Biochemist: The target is adenosyl cobinamide kinase/adenosyl cobinamide phosphate guanylyltransferase from Bacillaceae.

Target sequence: MHFVTGGAFNGKRKWVKDHYSEYLSKQWHCFYEEVHLPELTASTVVIEGVEQWVKAELKQLRKAETVREKWKQQLQLLADWEKEDLNRKLVLIGNDLSKGIVPMDSFLRNWRDVTGWCYQDIVHQSERVDIIWYGLNQQLK

Starting minibinder: SSARRDLLLKQLKQALKEAKGANSEELKKIIRMVKDLLENFGSPEFVPYLEELDAAMAALEADEDDDSAFVAEMIHALEFVIEHVMSVVEHVFQ

Predicted complex (target, then binder):
Amino acid sequence: MHFVTGGAFNGKRKWVKDHYSEYLSKQWHCFYEEVHLPELTASTVVIEGVEQWVKAELKQLRKAETVREKWKQQLQLLADWEKEDLNRKLVLIGNDLSKGIVPMDSFLRNWRDVTGWCYQDIVHQSERVDIIWYGLNQQLK
Amino acid sequence: SSARRDLLLKQLKQALKEAKGANSEELKKIIRMVKDLLENFGSPEFVPYLEELDAAMAALEADEDDDSAFVAEMIHALEFVIEHVMSVVEHVFQ
């Protein structure tokens, strides 16, 4: 599993597109467009907007621990899917919410915290982690 | 004053509403409008958000592909900035 993070305007999407440009069987899912994850039909799957999924689920479920548990179950299904075939690659993209001013609004603060917990769960499952800053990657794992 | 604060909040709420479903050109207009609102209000509390809005404009100006996923990401990123600014206005400038 490959996790790619960094600030919202730092070029994460373009970097992933360029990094995986040689892969032929790609499926892109954008949580900014649709929070429901479809059937995985390609060998390489890119899922972007993990923090948007967290925001949508937190609005609906209202409990941080419930959202994190739902994410852990979803993440385990994705990890199992990747392990079933050596040709499969899962890429997760999410905006780093931990930088900048901590919001005073309770929902926005809760969203920031839950997203951070969900990202820790991704990092634990990932073989590779990159931070993108101004279009440049820094590999952390 | 309370009146300046309440007017700013009303204008930011309207900007947030207009951002939903906006296209790239509409987003550029909204970014310019929000920047003007914050600059005219003149608080140093807004400096980090003005920097984020500049970065958002640069990203929109650099994108040539009109990719629906890119535009959807930009809408949510702009909403994030506006929501945080509204939180500062509500809690800092009571």
């Amino acid at each position: 599993m490959h996790f790619v993070t960094g600030g919202a305007f730092n070029g994460k999407r373009k970097w992933v597109k360029d990094h995986y440009s040689e892969y032929l069987s790609k499926q892109w899912h954008c949580f900014y467009e649709e929070v429901h994850l479809p059937e995985l039909t390609a060998s390489t799957v890119v899922i972007e907007g993990v923090e948007q999924w967290v925001k949508a689920e937190l609005k609906q479920l209202r409990k941080a621990e419930t959202v994190r548990e739902k994410w852990k179950q979803q993440l385990q299904l994705l990890a199992d899917w990747e392990k079933e075939d050596l040709n499969r690659k899962l890429v997760l993209i999410g905006n780093d919410l931990s930088k900048g001013i901590v919001p005073m609004d309770s929902f926005l603060r809760n969203w920031r915290d839950v997203t951070g917990w969900c990202y820790q769960d991704i990092v634990h499952q990932s073989e590779r982690v990159d931070i993108i800053w101004y279009g440049l990657n820094q590999q952390l794992k | 004053s309370s009146a300046r604060r309440d007017l700013l909040l009303k204008q930011l709420k309207q900007a947030l509403k207009e951002a939903k479903g906006a296209n790239s050109e509409e987003l550029k207009k909204i970014i310019r409008m929000v920047k003007d609102l914050l600059e005219n209000f003149g608080s140093p509390e807004f400096v980090p958000y003005l920097e984020e809005l500049d970065a958002a404009m640069a990203a929109l100006e650099a994108d040539e592909d009109d990719d629906s996923a890119f535009v959807a990401e930009m809408i949510h990123a702009l909403e994030f900035v506006i929501e945080h600014v509204m939180s500062v206005v509500e809690h800092v400038f009571q």

Structural biologist: The structures and the effects of every mutation are computed predictions, not measurements.

Biochemist: The first step is Y49→V/A55→F, in the binder's third helix. Y49 rests on the target's I101, and A55 on its F9. What happens?

Structural biologist: The pair is predicted to be harmless but no improvement, so the starting design remains the parent. Valine hardly reaches I101, while the new phenylalanine lies against F9. Contacts shift elsewhere too, and small gains and losses may cancel.

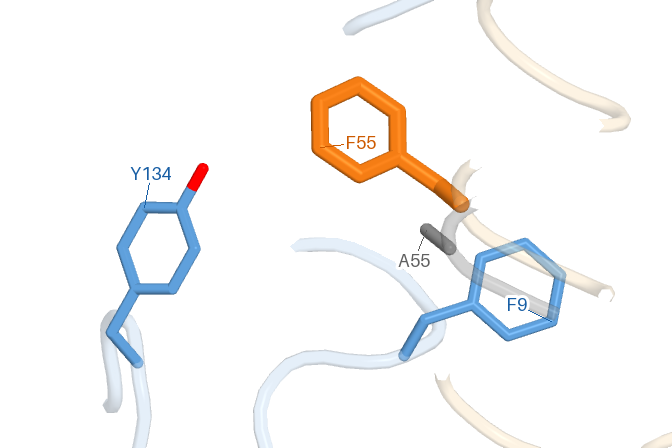
A55→F beside target F9 and Y134, with the old side chain gray, the new one orange and target residues blue. The close-ups each come from a single predicted structure, whose polar contacts are dashed; only those that persist from model to model count as bonds in the text.

Biochemist: What about E83→K, in the fourth helix? E83 forms a salt bridge with the target's K55.

Structural biologist: It ranks worse and is dropped. Two positive charges now sit close together, and binder H76 loses its hydrogen bond to target Q52. Trading attraction for repulsion is the likely cost.

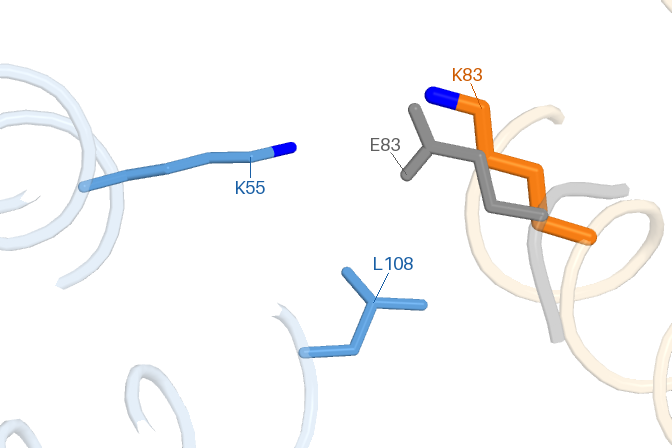
E83→K with target K55 and L108.

Biochemist: And Y49→R, replacing the ring that lies on target I101?

Structural biologist: That is a large predicted loss, and the binder can no longer be placed reliably. Since valine is tolerated in the earlier pair, the trouble is probably a charge against a hydrophobic side chain, more than the missing ring.

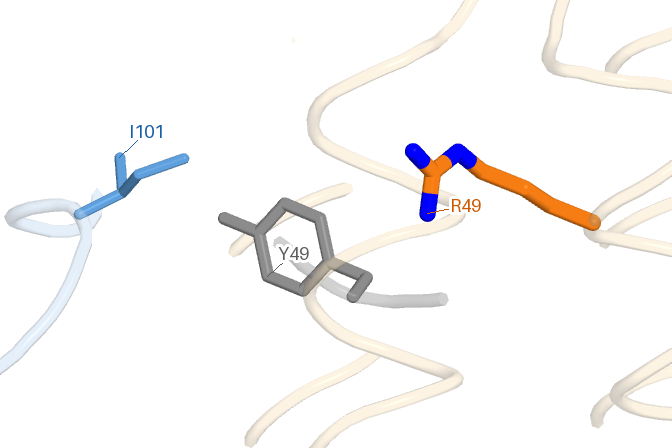
Y49→R laid onto the parent's pose, beside target I101.

Biochemist: A69, early in the fourth helix, touches the target's C30. How does A69→F fare?

Structural biologist: It is predicted to be harmful, so alanine stays. The ring reaches target W28 and E33 as well as C30, but touching more need not mean fitting better. A small side chain may let the helix sit closer.

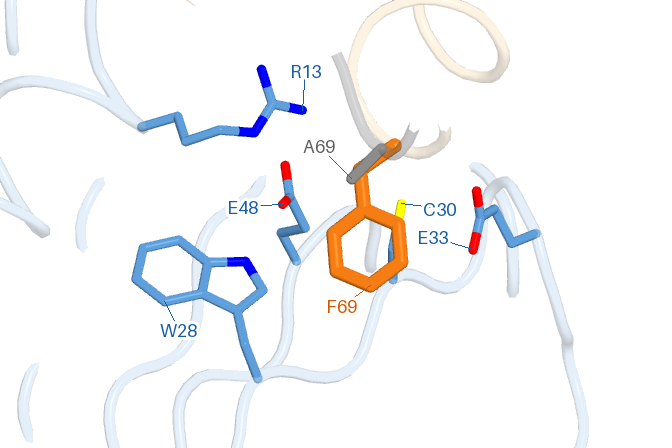
A69→F among target R13, W28, C30, E33 and E48.

Biochemist: Near that helix's far end, H91 leans on the target's M104. What does H91→K do?

Structural biologist: The ranking is about the same, and the parent stands. Lysine still lies on M104, and binder S87 gains a hydrogen bond to that residue's backbone. Lysine's long carbon chain can presumably stand in for the ring.

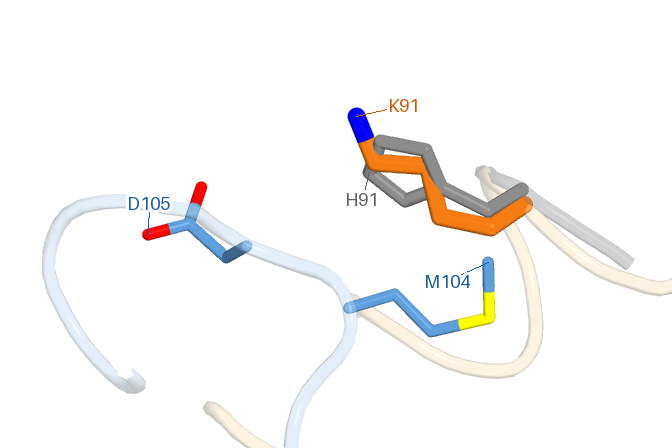
H91→K with target M104 and D105.

Biochemist: Next is A69→H/A72→P. These alanines contact target C30 and Y32, respectively.

Structural biologist: By the model, this variant is less likely to bind, and it is set aside. Histidine only grazes target E33, proline shifts from Y32 to E33, and binder S68 loses its hydrogen bond to E33. Either bulk at 69 or a proline within the helix could be responsible.

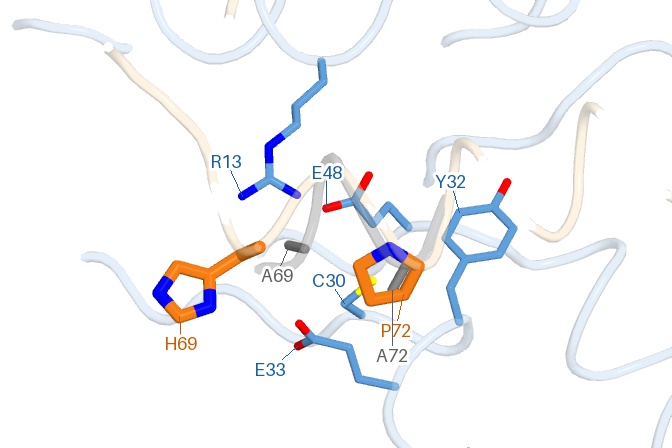
A69→H/A72→P near target R13, C30, Y32, E33 and E48.

Biochemist: What of E73→D/H84→E? E73 lies against the target's Y32, close to the like charge of its E48, and H84 touches its P103 and L108.

Structural biologist: The pair ranks far worse, with no dependable binding geometry. Aspartate shortens the side chain while keeping the charge, and it favors helices less. Glutamate brings a charge to a nonpolar patch. Both are plausible costs, and this step cannot separate them.

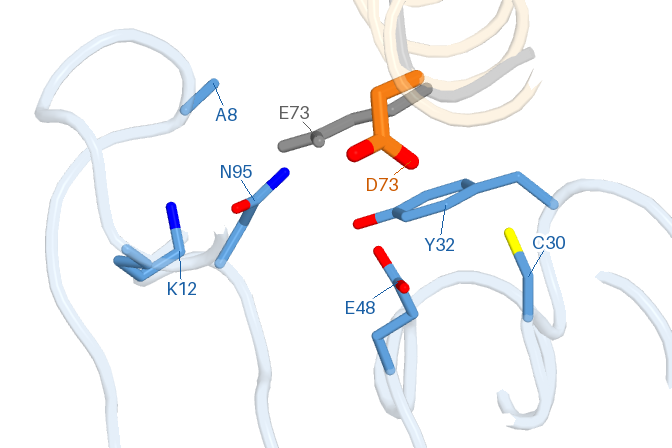
E73→D laid onto the parent's pose, among target A8, K12, C30, Y32, E48 and N95.

Biochemist: And E73→P alone, at that same spot by target Y32 and E48?

Structural biologist: It is predicted to be very harmful, again leaving no trustworthy pose. Proline removes the like charge, but it also lacks the backbone NH that a helix needs, so it probably distorts the main binding helix.

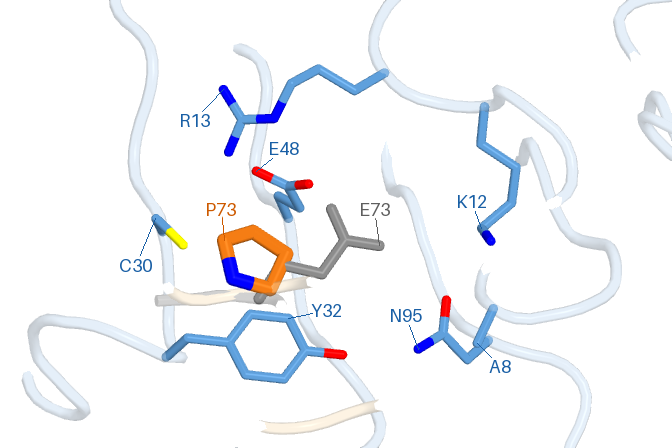
E73→P with target A8, K12, R13, C30, Y32, E48 and N95.

Biochemist: How about A72→S/E73→M, where both original residues touch target Y32?

Structural biologist: That comes out neutral and is not kept. Both replacements contact Y32, and serine also reaches target E33. The like-charge pairing disappears, but so does binder H76's hydrogen bond to the Y32 backbone. Position 73 seems able to do without its charge if the side chain is long and suits a helix.

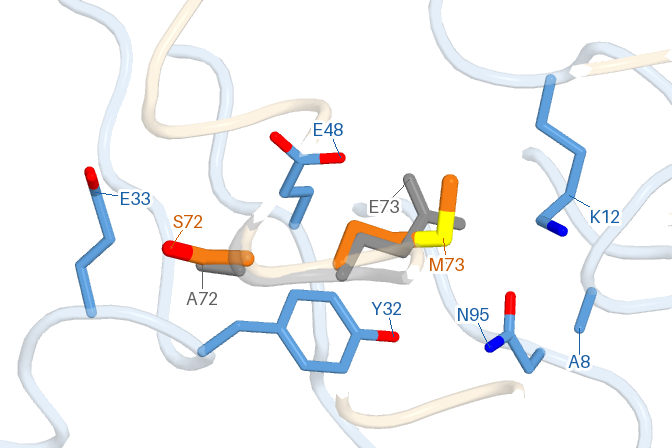
A72→S/E73→M with target A8, K12, Y32, E33, E48 and N95.

Biochemist: Then comes M74→Q/E83→I. M74 sits against the target's F9, and E83 pairs with its K55.

Structural biologist: The predicted loss is large, and no convincing complex forms. Glutamine puts a polar group by an aromatic ring, while isoleucine cannot make the salt bridge. Either or both could explain it, and the parent is unchanged.

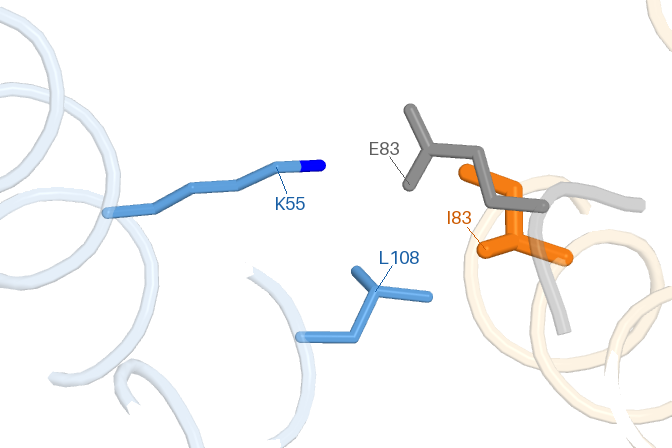
E83→I with target K55 and L108.

Biochemist: S68, at the start of the fourth helix, hydrogen-bonds to target E33. What does S68→P do?

Structural biologist: It is predicted to be helpful and becomes the new parent. Proline only brushes E33, so the contacts don't explain the gain. A helix's first turn needs no backbone NH for its own hydrogen bonds, and proline there may steady the helix.

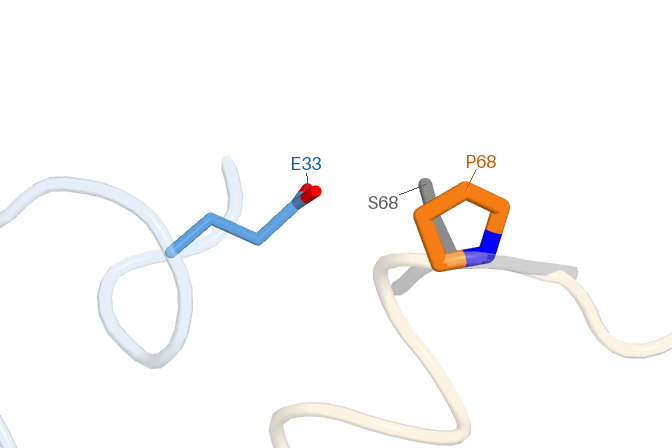
S68→P beside target E33.

Biochemist: On that parent, what about A69→L/V92→S? A69 touches target C30 and makes a backbone hydrogen bond to target R13, while V92 has no consistent partner.

Structural biologist: It ranks far worse and is discarded. Leucine keeps both contacts and adds target W28 and E33, but binder A72 comes away from target Y32. That fits the idea that bulk at 69 displaces the helix, although the serine may contribute.

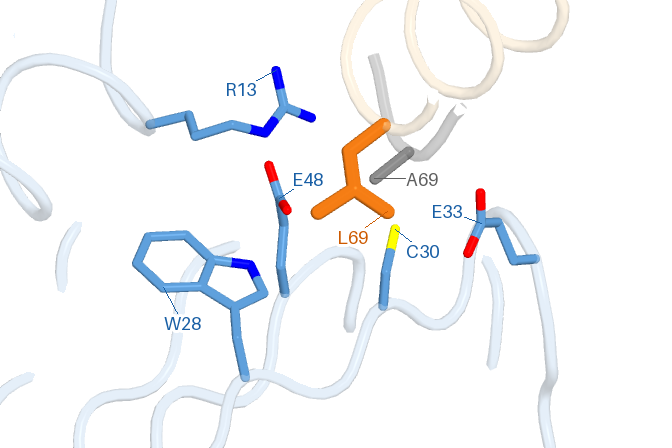
A69→L among target R13, W28, C30, E33 and E48.

Biochemist: Next, F70→A/V88→F, both in the fourth helix. F70 just grazes target R13, and V88 makes no regular contact with the target.

Structural biologist: This is a predicted gain, and both mutations are carried forward. Alanine still skims R13, while F88 reaches target I101. Binder E73 gains a hydrogen bond to target N95, and the third helix picks up contacts at target G100 and I101, though binder A55 leaves target F9. Added hydrophobic packing may help, but so may removing the ring at 70.

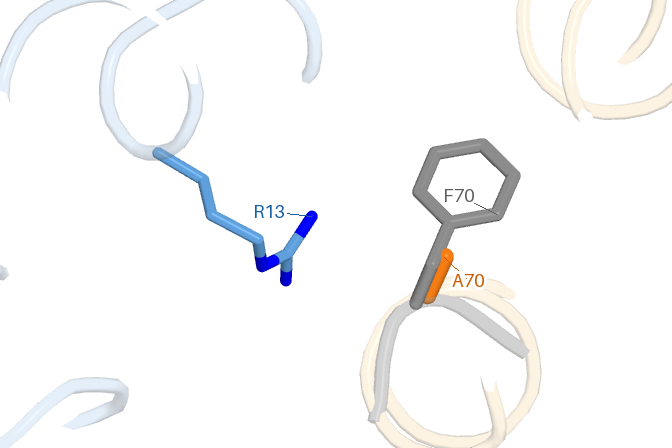
F70→A beside target R13.

Biochemist: And E64→K/H84→S? E64 is in a loop with no lasting target contact, and H84 rests on target P103 and L108.

Structural biologist: The pair ranks better and becomes the parent. Lysine finds no steady partner either, and serine only lightly touches target I101, P103 and L108. Binder F80 trades target L97 for P103, while binder Y49 and E52 take over from E45 against I101. The smaller residue at 84 may let its neighbors settle, though an effect of the charge reversal cannot be excluded.

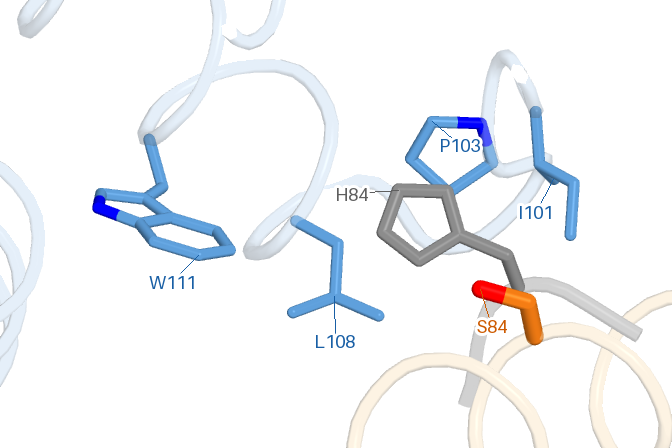
H84→S with target I101, P103, L108 and W111.

Biochemist: What happens with Y49→F/A77→F? Y49 lies on target I101, and A77, midway along the fourth helix, on target F9.

Structural biologist: The model makes this variant more likely to bind, so both are kept. F49 holds the I101 contact without the hydroxyl, and F77 touches target A8 as well as F9. Both plausibly suit these nonpolar surfaces, but neither is tested alone.

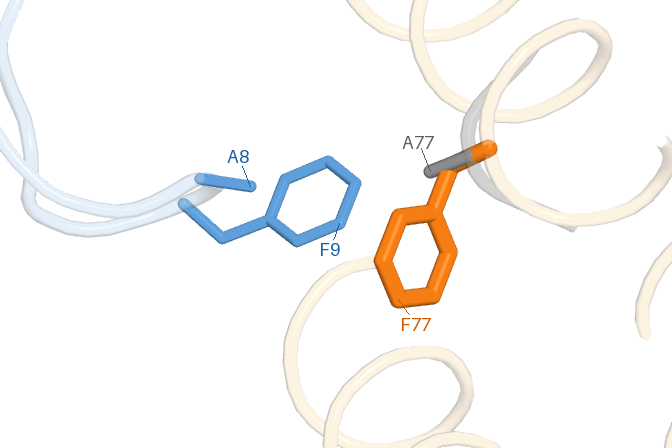
A77→F with target A8 and F9.

Biochemist: And F80→Y/F88→L? F80 nestles against target P103, L108 and W111, and F88 now lies on target M104.

Structural biologist: The pair is predicted to be harmless, with no clear gain, so the parent stays. Tyrosine keeps those contacts and adds a hydrogen bond to the backbone of target I101, while leucine still meets M104. The new bond may only repay the cost of taking the hydroxyl out of water.

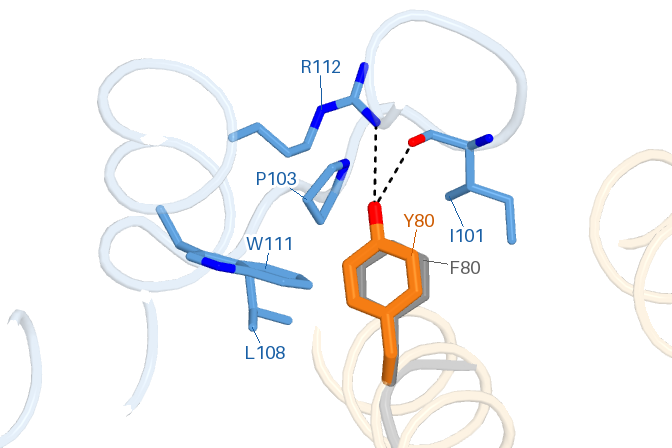
F80→Y with target I101, P103, L108, W111 and R112.

Biochemist: Which design is best overall?

Structural biologist: The one carrying Y49→F/E64→K/S68→P/F70→A/A77→F/H84→S/V88→F. It ranks far better than the start, and its interface is predicted with confidence.

Final sequence: SSARRDLLLKQLKQALKEAKGANSEELKKIIRMVKDLLENFGSPEFVPFLEELDAAMAALEADKDDDPAAVAEMIHFLEFVIESVMSFVEHVFQ

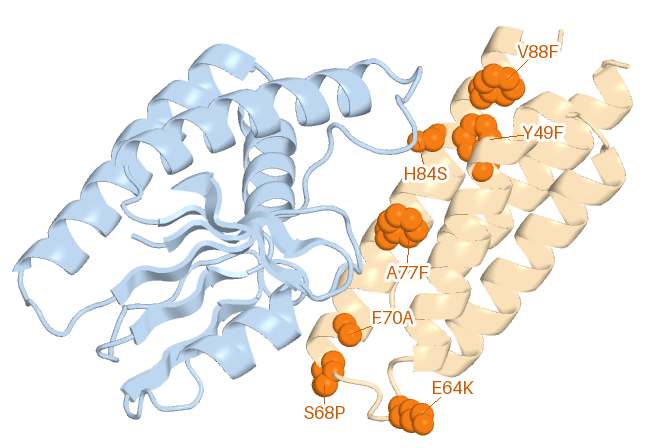
The final complex, with the target pale blue, the binder pale orange and the side chains that differ from the start as orange spheres.

Biochemist: So what does this target want from a binder?

Structural biologist: The predictions favor a long, unbroken helix with nonpolar side chains facing the target's hydrophobic patches. Binder M74 and F77 cover target F9, an aromatic ring at 80 meets target P103, L108 and W111, and phenylalanine or leucine at 88 lies on target M104. From the neighboring helix, an uncharged, hydrophobic residue at 49 covers target I101.

Polar contacts frame that packing. In the final design, binder D67 pairs with target K17, binder E73 with target R13 and N95, binder H76 with target Y32 and Q52, and binder S87 with the backbone of target D105. Glutamate is favored at 83, although its salt bridge to target K55 is not among the final contacts.

The predictions also favor alanine at 69 and proline at the helix's start, at 68. Small residues at 70 and 84 appear in the best design, though each arrives with another mutation. They argue against bulk at 69, proline inside the helix, arginine facing target I101 and lysine facing target K55.